# Mutating a minibinder against a Nocardiaceae cupin

The target is a cupin domain-containing protein from Nocardiaceae.

Target sequence: MTSREKMLVARRVVVGTDNEGRSAVIVDDTATPATVRPNGAALHELWRQRNFPATAGDDGYSHSEMDVVAPGNGTVVRTYTLPPESAVDGGSSAQGLHTSDSLFVITVVSGRIRVDLEVGGADLEMGESIVLPGSMHDMRNVSDAPATLVYTAFHLQQ

Starting binder: GELSAEVLKDMAREVIEELGADPDDFEVKVKAIKVDDYGEEGRELVIAVKDLDTNSWFQVIVDGMSEEQIREALRQRIEVLIEEKRRRQ

This is the structural model for those sequences.
């Protein structure tokens, strides 16, 4: 018997300026916008930085299109909620080792994650981080509970 | 799957109605997005649903899913949009 799924759904608070130039909350939402994968994993978009350098007026919280790939001269910051493999046929382990044109900086916020590499791997618990600079990897939730991580992805030029 | 864009849109509208909401309050689109996970061009088909009042939205990658799986994913996420609308009021 497996535990009931407790996928953490991220609240997002974005601060901007009001009509008088004062700091104020301009977005306060939960679980949106999101990209949902077939296995129930979800990417929740916190910020999409389209270009660097950033400016205070950037609207990276607001967008109508959401590729998984980070913008070419920018970055994305997301939470990623991953159900346990035991709850999903062909979960993350069915994908095998893969890579993408992304540098990932990843921190576990809840639960545990295994990252398999070509040589060995790393087991990460809450508060622990891994950096994947275009590396072959397979990210797996081999536990019996959901896991949530936060990550930043930068586009890597080929 | 051979689910057409029109069938997918109809599924989303049906789920909106099942949850007690008006489909005309939502924008429903089928499109392809870039997902660079497998070393190919990596485009995946999605169904996207947006609440036109709040601008809250999500998209579901539907490749490899059965109709039942798509409907369940839509149900879960449309409930999130409805709850977000209620919370902001």
């Amino acid at each position: 018997m497996t535990s009931r799924e407790k996928m953490l759904v991220a609240r997002r608070v974005v601060v901007g300026t009001d009509n008088e130039g004062r700091s104020a909350v301009i977005v306060d939402d939960t679980a949106t916008p999101a990209t949902v994968r077939p296995n129930g994993a979800a990417l929740h978009e916190l910020w999409r930085q389209r270009n660097f350098p950033a400016t205070a007026g950037d609207d990276g919280y607001s967008h109508s299109e959401m590729d998984v790939v980070a913008p070419g001269n920018g970055t994305v910051v997301r939470t990623y909620t991953l159900p346990p493999e035991s709850a999903v046929d062909g979960g993350s382990s069915a994908q095998g080792l893969h890579t993408s044109d992304s540098l990932f900086v990843i921190t576990v916020v809840s639960g545990r994650i295994r990252v398999d590499l070509e040589v060995g791997g790393a087991d990460l618990e809450m508060g622990e981080s891994i950096v994947l600079p275009g590396s072959m990897h397979d990210m797996r939730n081999v536990s019996d509970a959901p896991a949530t991580l936060v990550y930043t992805a930068f586009h890597l030029q080929q | 799957g051979e689910l057409s864009a029109e069938v997918l849109k109809d599924m989303a509208r049906e789920v909106i109605e099942e949850l007690g909401a008006d489909p005309d309050d939502f924008e429903v689109k089928v499109k392809a997005i870039k997902v660079d996970d497998y070393g190919e061009e990596g485009r995946e088909l999605v169904i996207a649903v947006k609440d036109l009042d709040t601008n809250s939205w999500f998209q579901v990658i539907v490749d490899g899913m059965s109709e039942e799986q798509i409907r369940e994913a839509l149900r879960q996420r449309i409930e999130v949009l409805i709850e977000e609308k209620r919370r902001r009021q």

All structures and changes in binding described here were computed, not measured.

## The binder's strands and their neighbors

After p.Asp36Glu, p.Gln59Glu, p.Met65Ala and p.Arg87Tyr, predicted affinity was far lower than for the starting binder, the first incumbent. On binder strand 3, Glu59 kept glutamine's hydrogen bonds to target Ala34, Thr35 and Val36 but lost one to the Met66 backbone, plausibly because a carboxylate cannot donate. The pose shifted, and binder Lys34 lost its backbone bonds to target Asp67 and Val68.

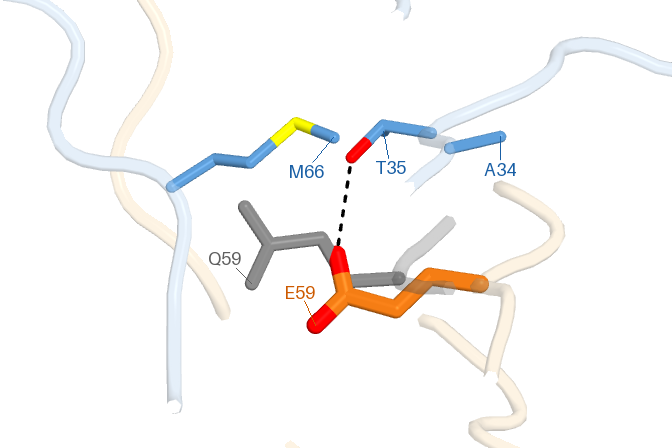
Binder p.Gln59Glu near target Ala34, Thr35 and Met66, with the old side chain gray, the new one orange and target residues blue. Only one of the repeated predictions is pictured each time, with dashes for its possible hydrogen bonds; some don't hold up in repeat predictions, and the text doesn't count them.

With p.Trp57Ile, p.Gln59Leu and p.Arg77Phe, the interface was predicted to be far worse than the incumbent's. No reliable pose emerged. Binder Trp57 had rested against target Pro33 and His63 through Met66, a surface isoleucine is probably too small to cover. Neither leucine nor phenylalanine could supply the side-chain hydrogen bonds of binder Gln59 or of Arg77, which had reached target His44.

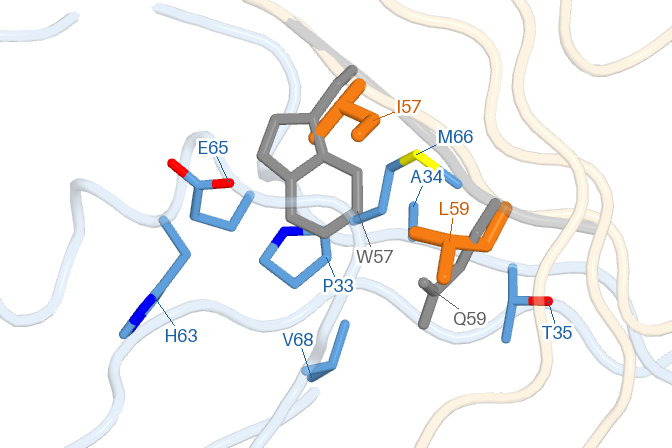
Binder p.Trp57Ile and p.Gln59Leu amid target Pro33, Ala34, Thr35, His63, Glu65, Met66 and Val68.

What p.Lys34Ile, p.Tyr38Phe, p.Gln59Phe and p.Val80Ile did to predicted binding was weaken it greatly. The mutant could not be placed with confidence. Binder Tyr38 and Val80 had contributed little contact, so suspicion fell on losing Gln59's amide or Lys34's packing against target Asp67 and Val69.

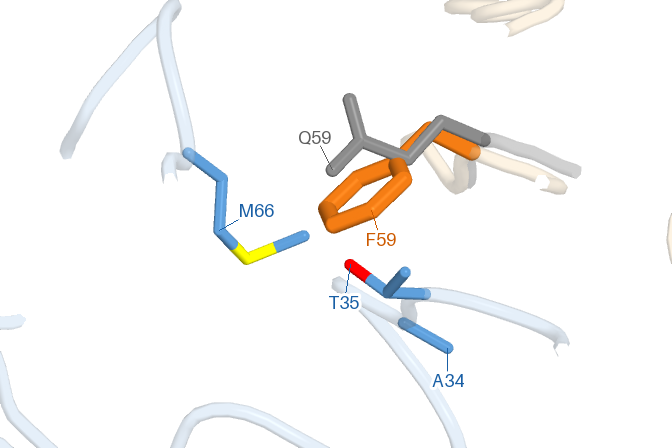
Binder p.Gln59Phe, overlaid on the earlier pose, near target Ala34, Thr35 and Met66.

The combination of p.Tyr38Leu, p.Phe58Tyr, p.Gln59Phe and p.Leu81Tyr seemed to hurt modeled binding badly. Its placement was also uncertain. Binder Phe58 had lain against target Ala34, where an added hydroxyl might fit poorly. Every replacement of Gln59 had now accompanied a large loss, though never alone.

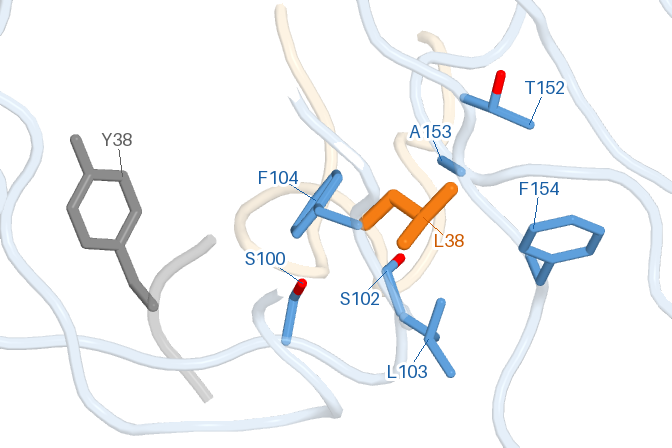
Binder p.Tyr38Leu, overlaid on the earlier pose, near target Ser100, Ser102, Phe104 and Phe154.

The modeled complex suggested that p.Lys34Glu, p.Trp57Ser and p.Val80His loosened binding greatly. In a shifted pose, binder Ser57 only grazed the target, lacking tryptophan's broad packing and backbone pairing with target Ala34. Binder Glu34 lost contact with target Asp67, perhaps through charge repulsion. Binder His80 gained contacts with target Met7, Val9, Thr30 and Ala31, evidently too little compensation.

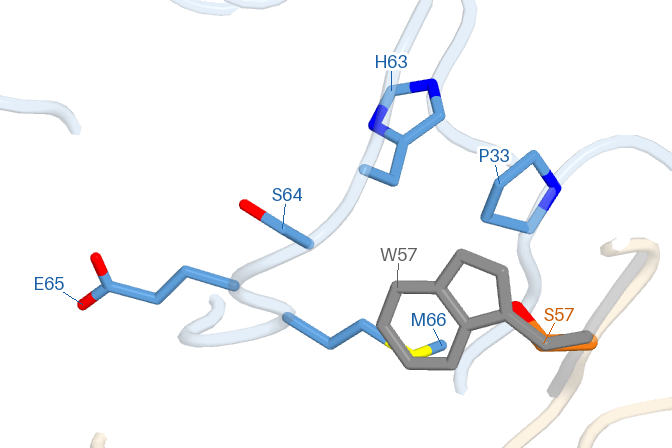
Binder p.Trp57Ser beside target Pro33, His63, Ser64, Glu65 and Met66.

After p.Phe58Met, p.Ile61Leu, p.Glu84Trp and p.Arg87Ala, expected affinity fell steeply. No dependable complex remained to inspect. Binder Ile61 had paired with target Val36, and leucine favors strands less. On helix 2, binder Glu84 had hydrogen-bonded to the target's Thr30 backbone, a polar spot that may not suit bulky tryptophan.

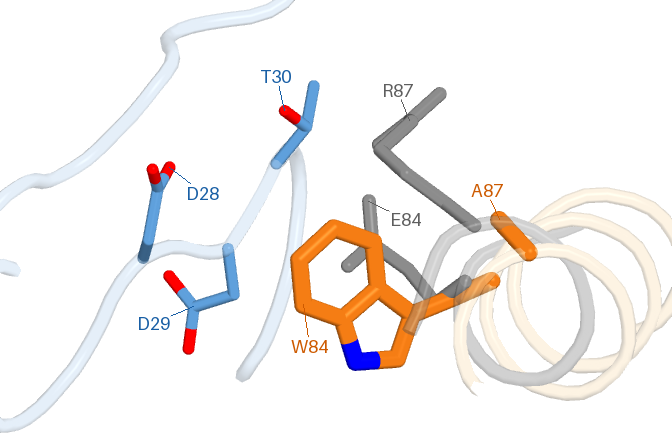
Binder p.Glu84Trp and p.Arg87Ala, overlaid on the earlier pose, near target Asp28, Asp29 and Thr30.

The interface carrying p.Val60Ala, p.Ile61Ala, p.Asp63Leu and p.Met65Gln was predicted to be much poorer than the incumbent's. Its pose was unresolved. Binder Val60, Ile61 and Met65 had together covered target Thr35, Val36 and Pro38, so smaller or more polar side chains probably sacrificed hydrophobic packing.

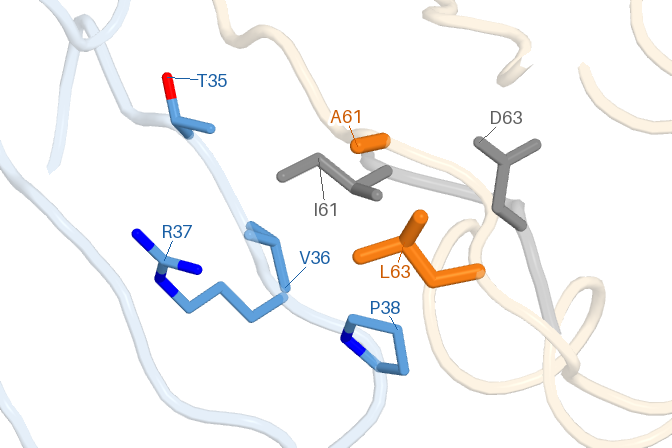
Binder p.Ile61Ala and p.Asp63Leu, overlaid on the earlier pose, near target Thr35 through Pro38.

The predicted effect of p.Lys31Asn, p.Asp36Pro and p.Val60Met was to weaken binding sharply. The model settled on no clear arrangement. Neutral asparagine could not keep binder Lys31's salt bridge to target Glu65, and proline, lacking a backbone NH, may have disrupted binder strand 1.

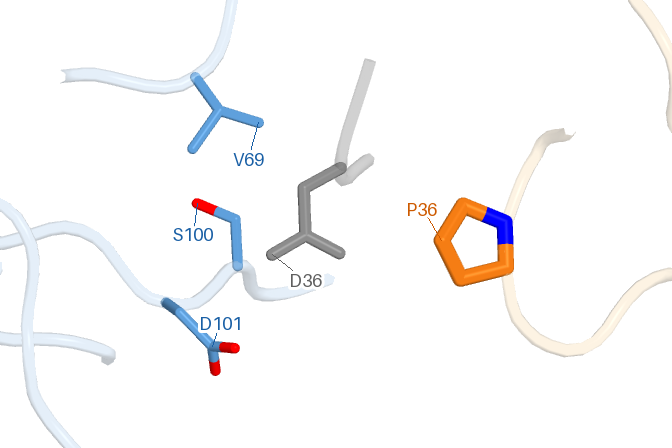
Binder p.Asp36Pro, overlaid on the earlier pose, near target Val69, Ser100 and Asp101.

Together, p.Asp36Phe, p.Ser56Thr, p.Phe58Pro and p.Val80Phe appeared very harmful to predicted binding. Again no trustworthy pose was found. Proline sat between binder Trp57 and Gln59, both paired with the target's backbone, and could have distorted that strand.

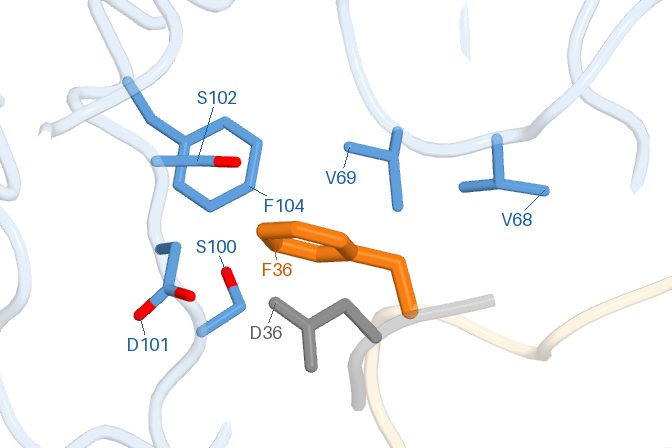
Binder p.Asp36Phe, overlaid on the earlier pose, near target Val68, Val69, Ser100, Ser102 and Phe104.

## Helix 2 and the loop between strands 1 and 2

Modeling suggested that p.Glu40Phe, p.Glu41Ala and p.Gln76Glu tightened binding. None of these binder positions had held a steady contact before. Glu76, on helix 2, now formed a salt bridge with target Arg4 and packed against target Leu8. The new charge was a plausible cause, although the other two mutations, still without steady contacts, might have helped by removing acids. This mutant became the incumbent.

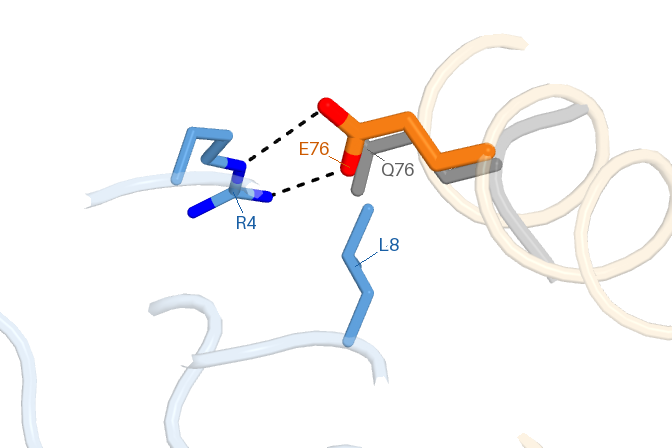
Binder p.Gln76Glu beside target Arg4 and Leu8.

After p.Tyr38Pro, p.Lys50Phe, p.Ser56Ala and p.Val80Ile were added, predicted affinity was higher. The pose shifted. Where binder Tyr38 had merely brushed target Asp101, Pro38 nestled among target Tyr80, Phe104, Ile106, Met139 and Tyr151, and its backbone hydrogen-bonded to His137. A compact nonpolar ring presumably suited this hydrophobic pocket. Binder Phe50 gained packing on target Ser64 and Met66, while binder Ile80 moved to target Thr30 and Ala56 made little contact. All four mutations passed into the new incumbent.

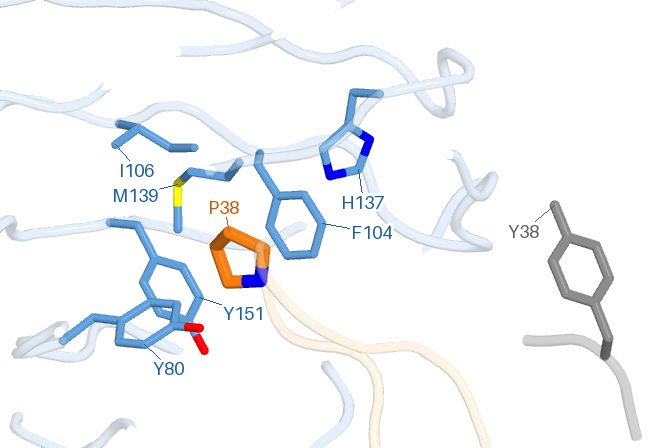
Binder p.Tyr38Pro, with the old binder overlaid on the new pose, among target Tyr80, Phe104, Ile106, His137, Met139 and Tyr151.

With p.Phe40Tyr, p.Gln69Arg, p.Glu76Phe and p.Arg77Lys, the predicted interface was far inferior to the incumbent's. No convincing pose was obtained. Phenylalanine could not retain binder Glu76's salt bridge, by now with target Lys6, and lysine might not reproduce binder Arg77's contacts with target Val36 and His44.

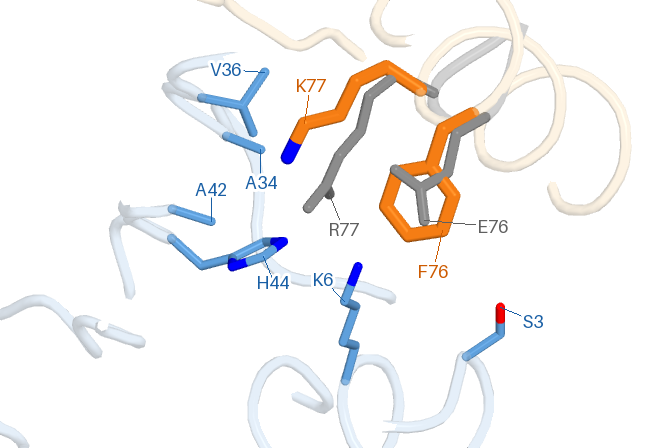
Binder p.Arg77Lys and p.Glu76Phe, overlaid on the earlier pose, near target Lys6, Val36 and His44.

What p.Phe40Ser, p.Phe50Met and p.Glu84Leu did in the model was weaken binding severely. Binder Phe40 had come to rest on target Arg37 and Gln95, packing that little serine lost. Binder Met50 kept target Met66 but not Ser64, and binder Leu84 gave up target Asp29 and the hydrogen bond to Thr30. Binder Lys34 also lost its backbone bonds.

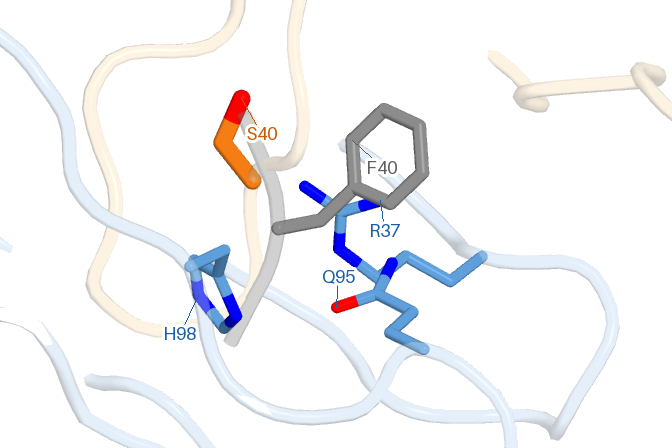
Binder p.Phe40Ser near target Arg37, Gln95 and His98.

The set p.Lys29Arg, p.Gly39Ser, p.Glu76Asp and p.Arg77Lys seemed to hurt predicted binding greatly. Without a credible pose, the contacts could not explain why. Though charges were conserved, binder Asp76 might fall short of target Lys6, and losing Gly39 could strain the binder's loop beside Pro38.

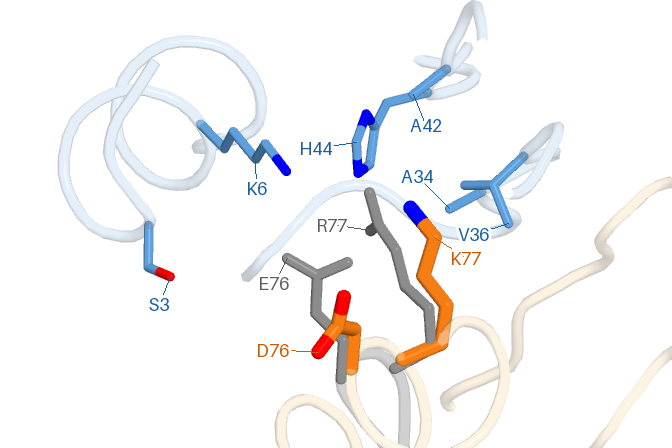
Binder p.Arg77Lys and p.Glu76Asp, overlaid on the earlier pose, near target Lys6, Val36 and His44.

The modeled complex indicated that p.Asp36Ile, p.Gln69Met and p.Glu84Leu loosened binding drastically. The binder adopted a different pose, with no steady contact from Ile36 or Met69 and almost none from Leu84. In the incumbent, binder Asp36 had paired with target Val68 and hydrogen-bonded to Ser100, Asp101 and Ser102, a polar network that isoleucine's side chain could not join.

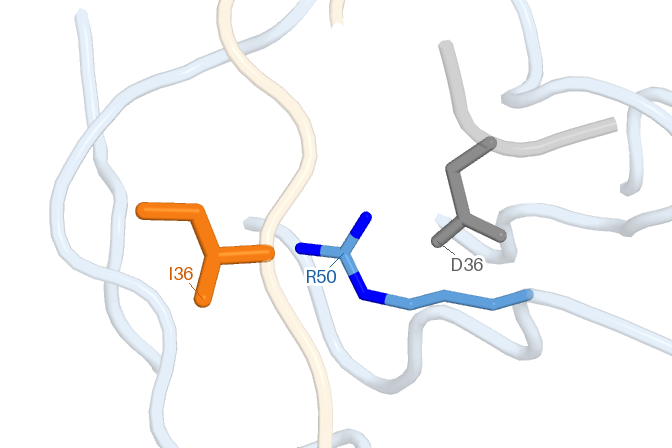
Binder p.Asp36Ile, with the old binder overlaid on the new pose, shown with target Arg50.

## The whole interface

The best design carried p.Tyr38Pro, p.Glu40Phe, p.Glu41Ala, p.Lys50Phe, p.Ser56Ala, p.Gln76Glu and p.Val80Ile. It was predicted to bind far better than the starting binder, with a confidently modeled interface.

Final binder: GELSAEVLKDMAREVIEELGADPDDFEVKVKAIKVDDPGFAGRELVIAVFDLDTNAWFQVIVDGMSEEQIREALRERIEILIEEKRRRQ

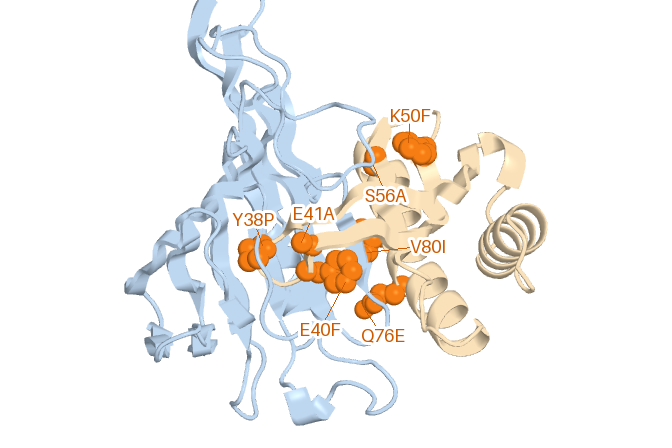
The final complex, with the target pale blue, the binder pale orange and side chains that differ from the start as orange spheres.

No mutation was tested alone, so individual roles remain inferences. The predictions favor two backbone pairings: binder strand 3 with target Ala34 and Val36, and binder strand 1 with target Val68. Around these, they favor broad Trp57 and Phe50 rings near target Met66, a hydrogen-bonding Gln59 at target Thr35, and nonpolar Phe58, Val60 and Ile61. The binder's loop does well with compact Pro38 in the hydrophobic pocket, flanked by polar Asp36 at the target's serines and aromatic Phe40 against target Arg37. On helix 2, they favor Glu76 facing target Lys6, Arg77 reaching target His44 and Glu84 at target Thr30. They argue against prolines within the pairing strands, smaller residues in place of the packed aromatics, and hydrophobic replacements for the hydrogen-bonding side chains.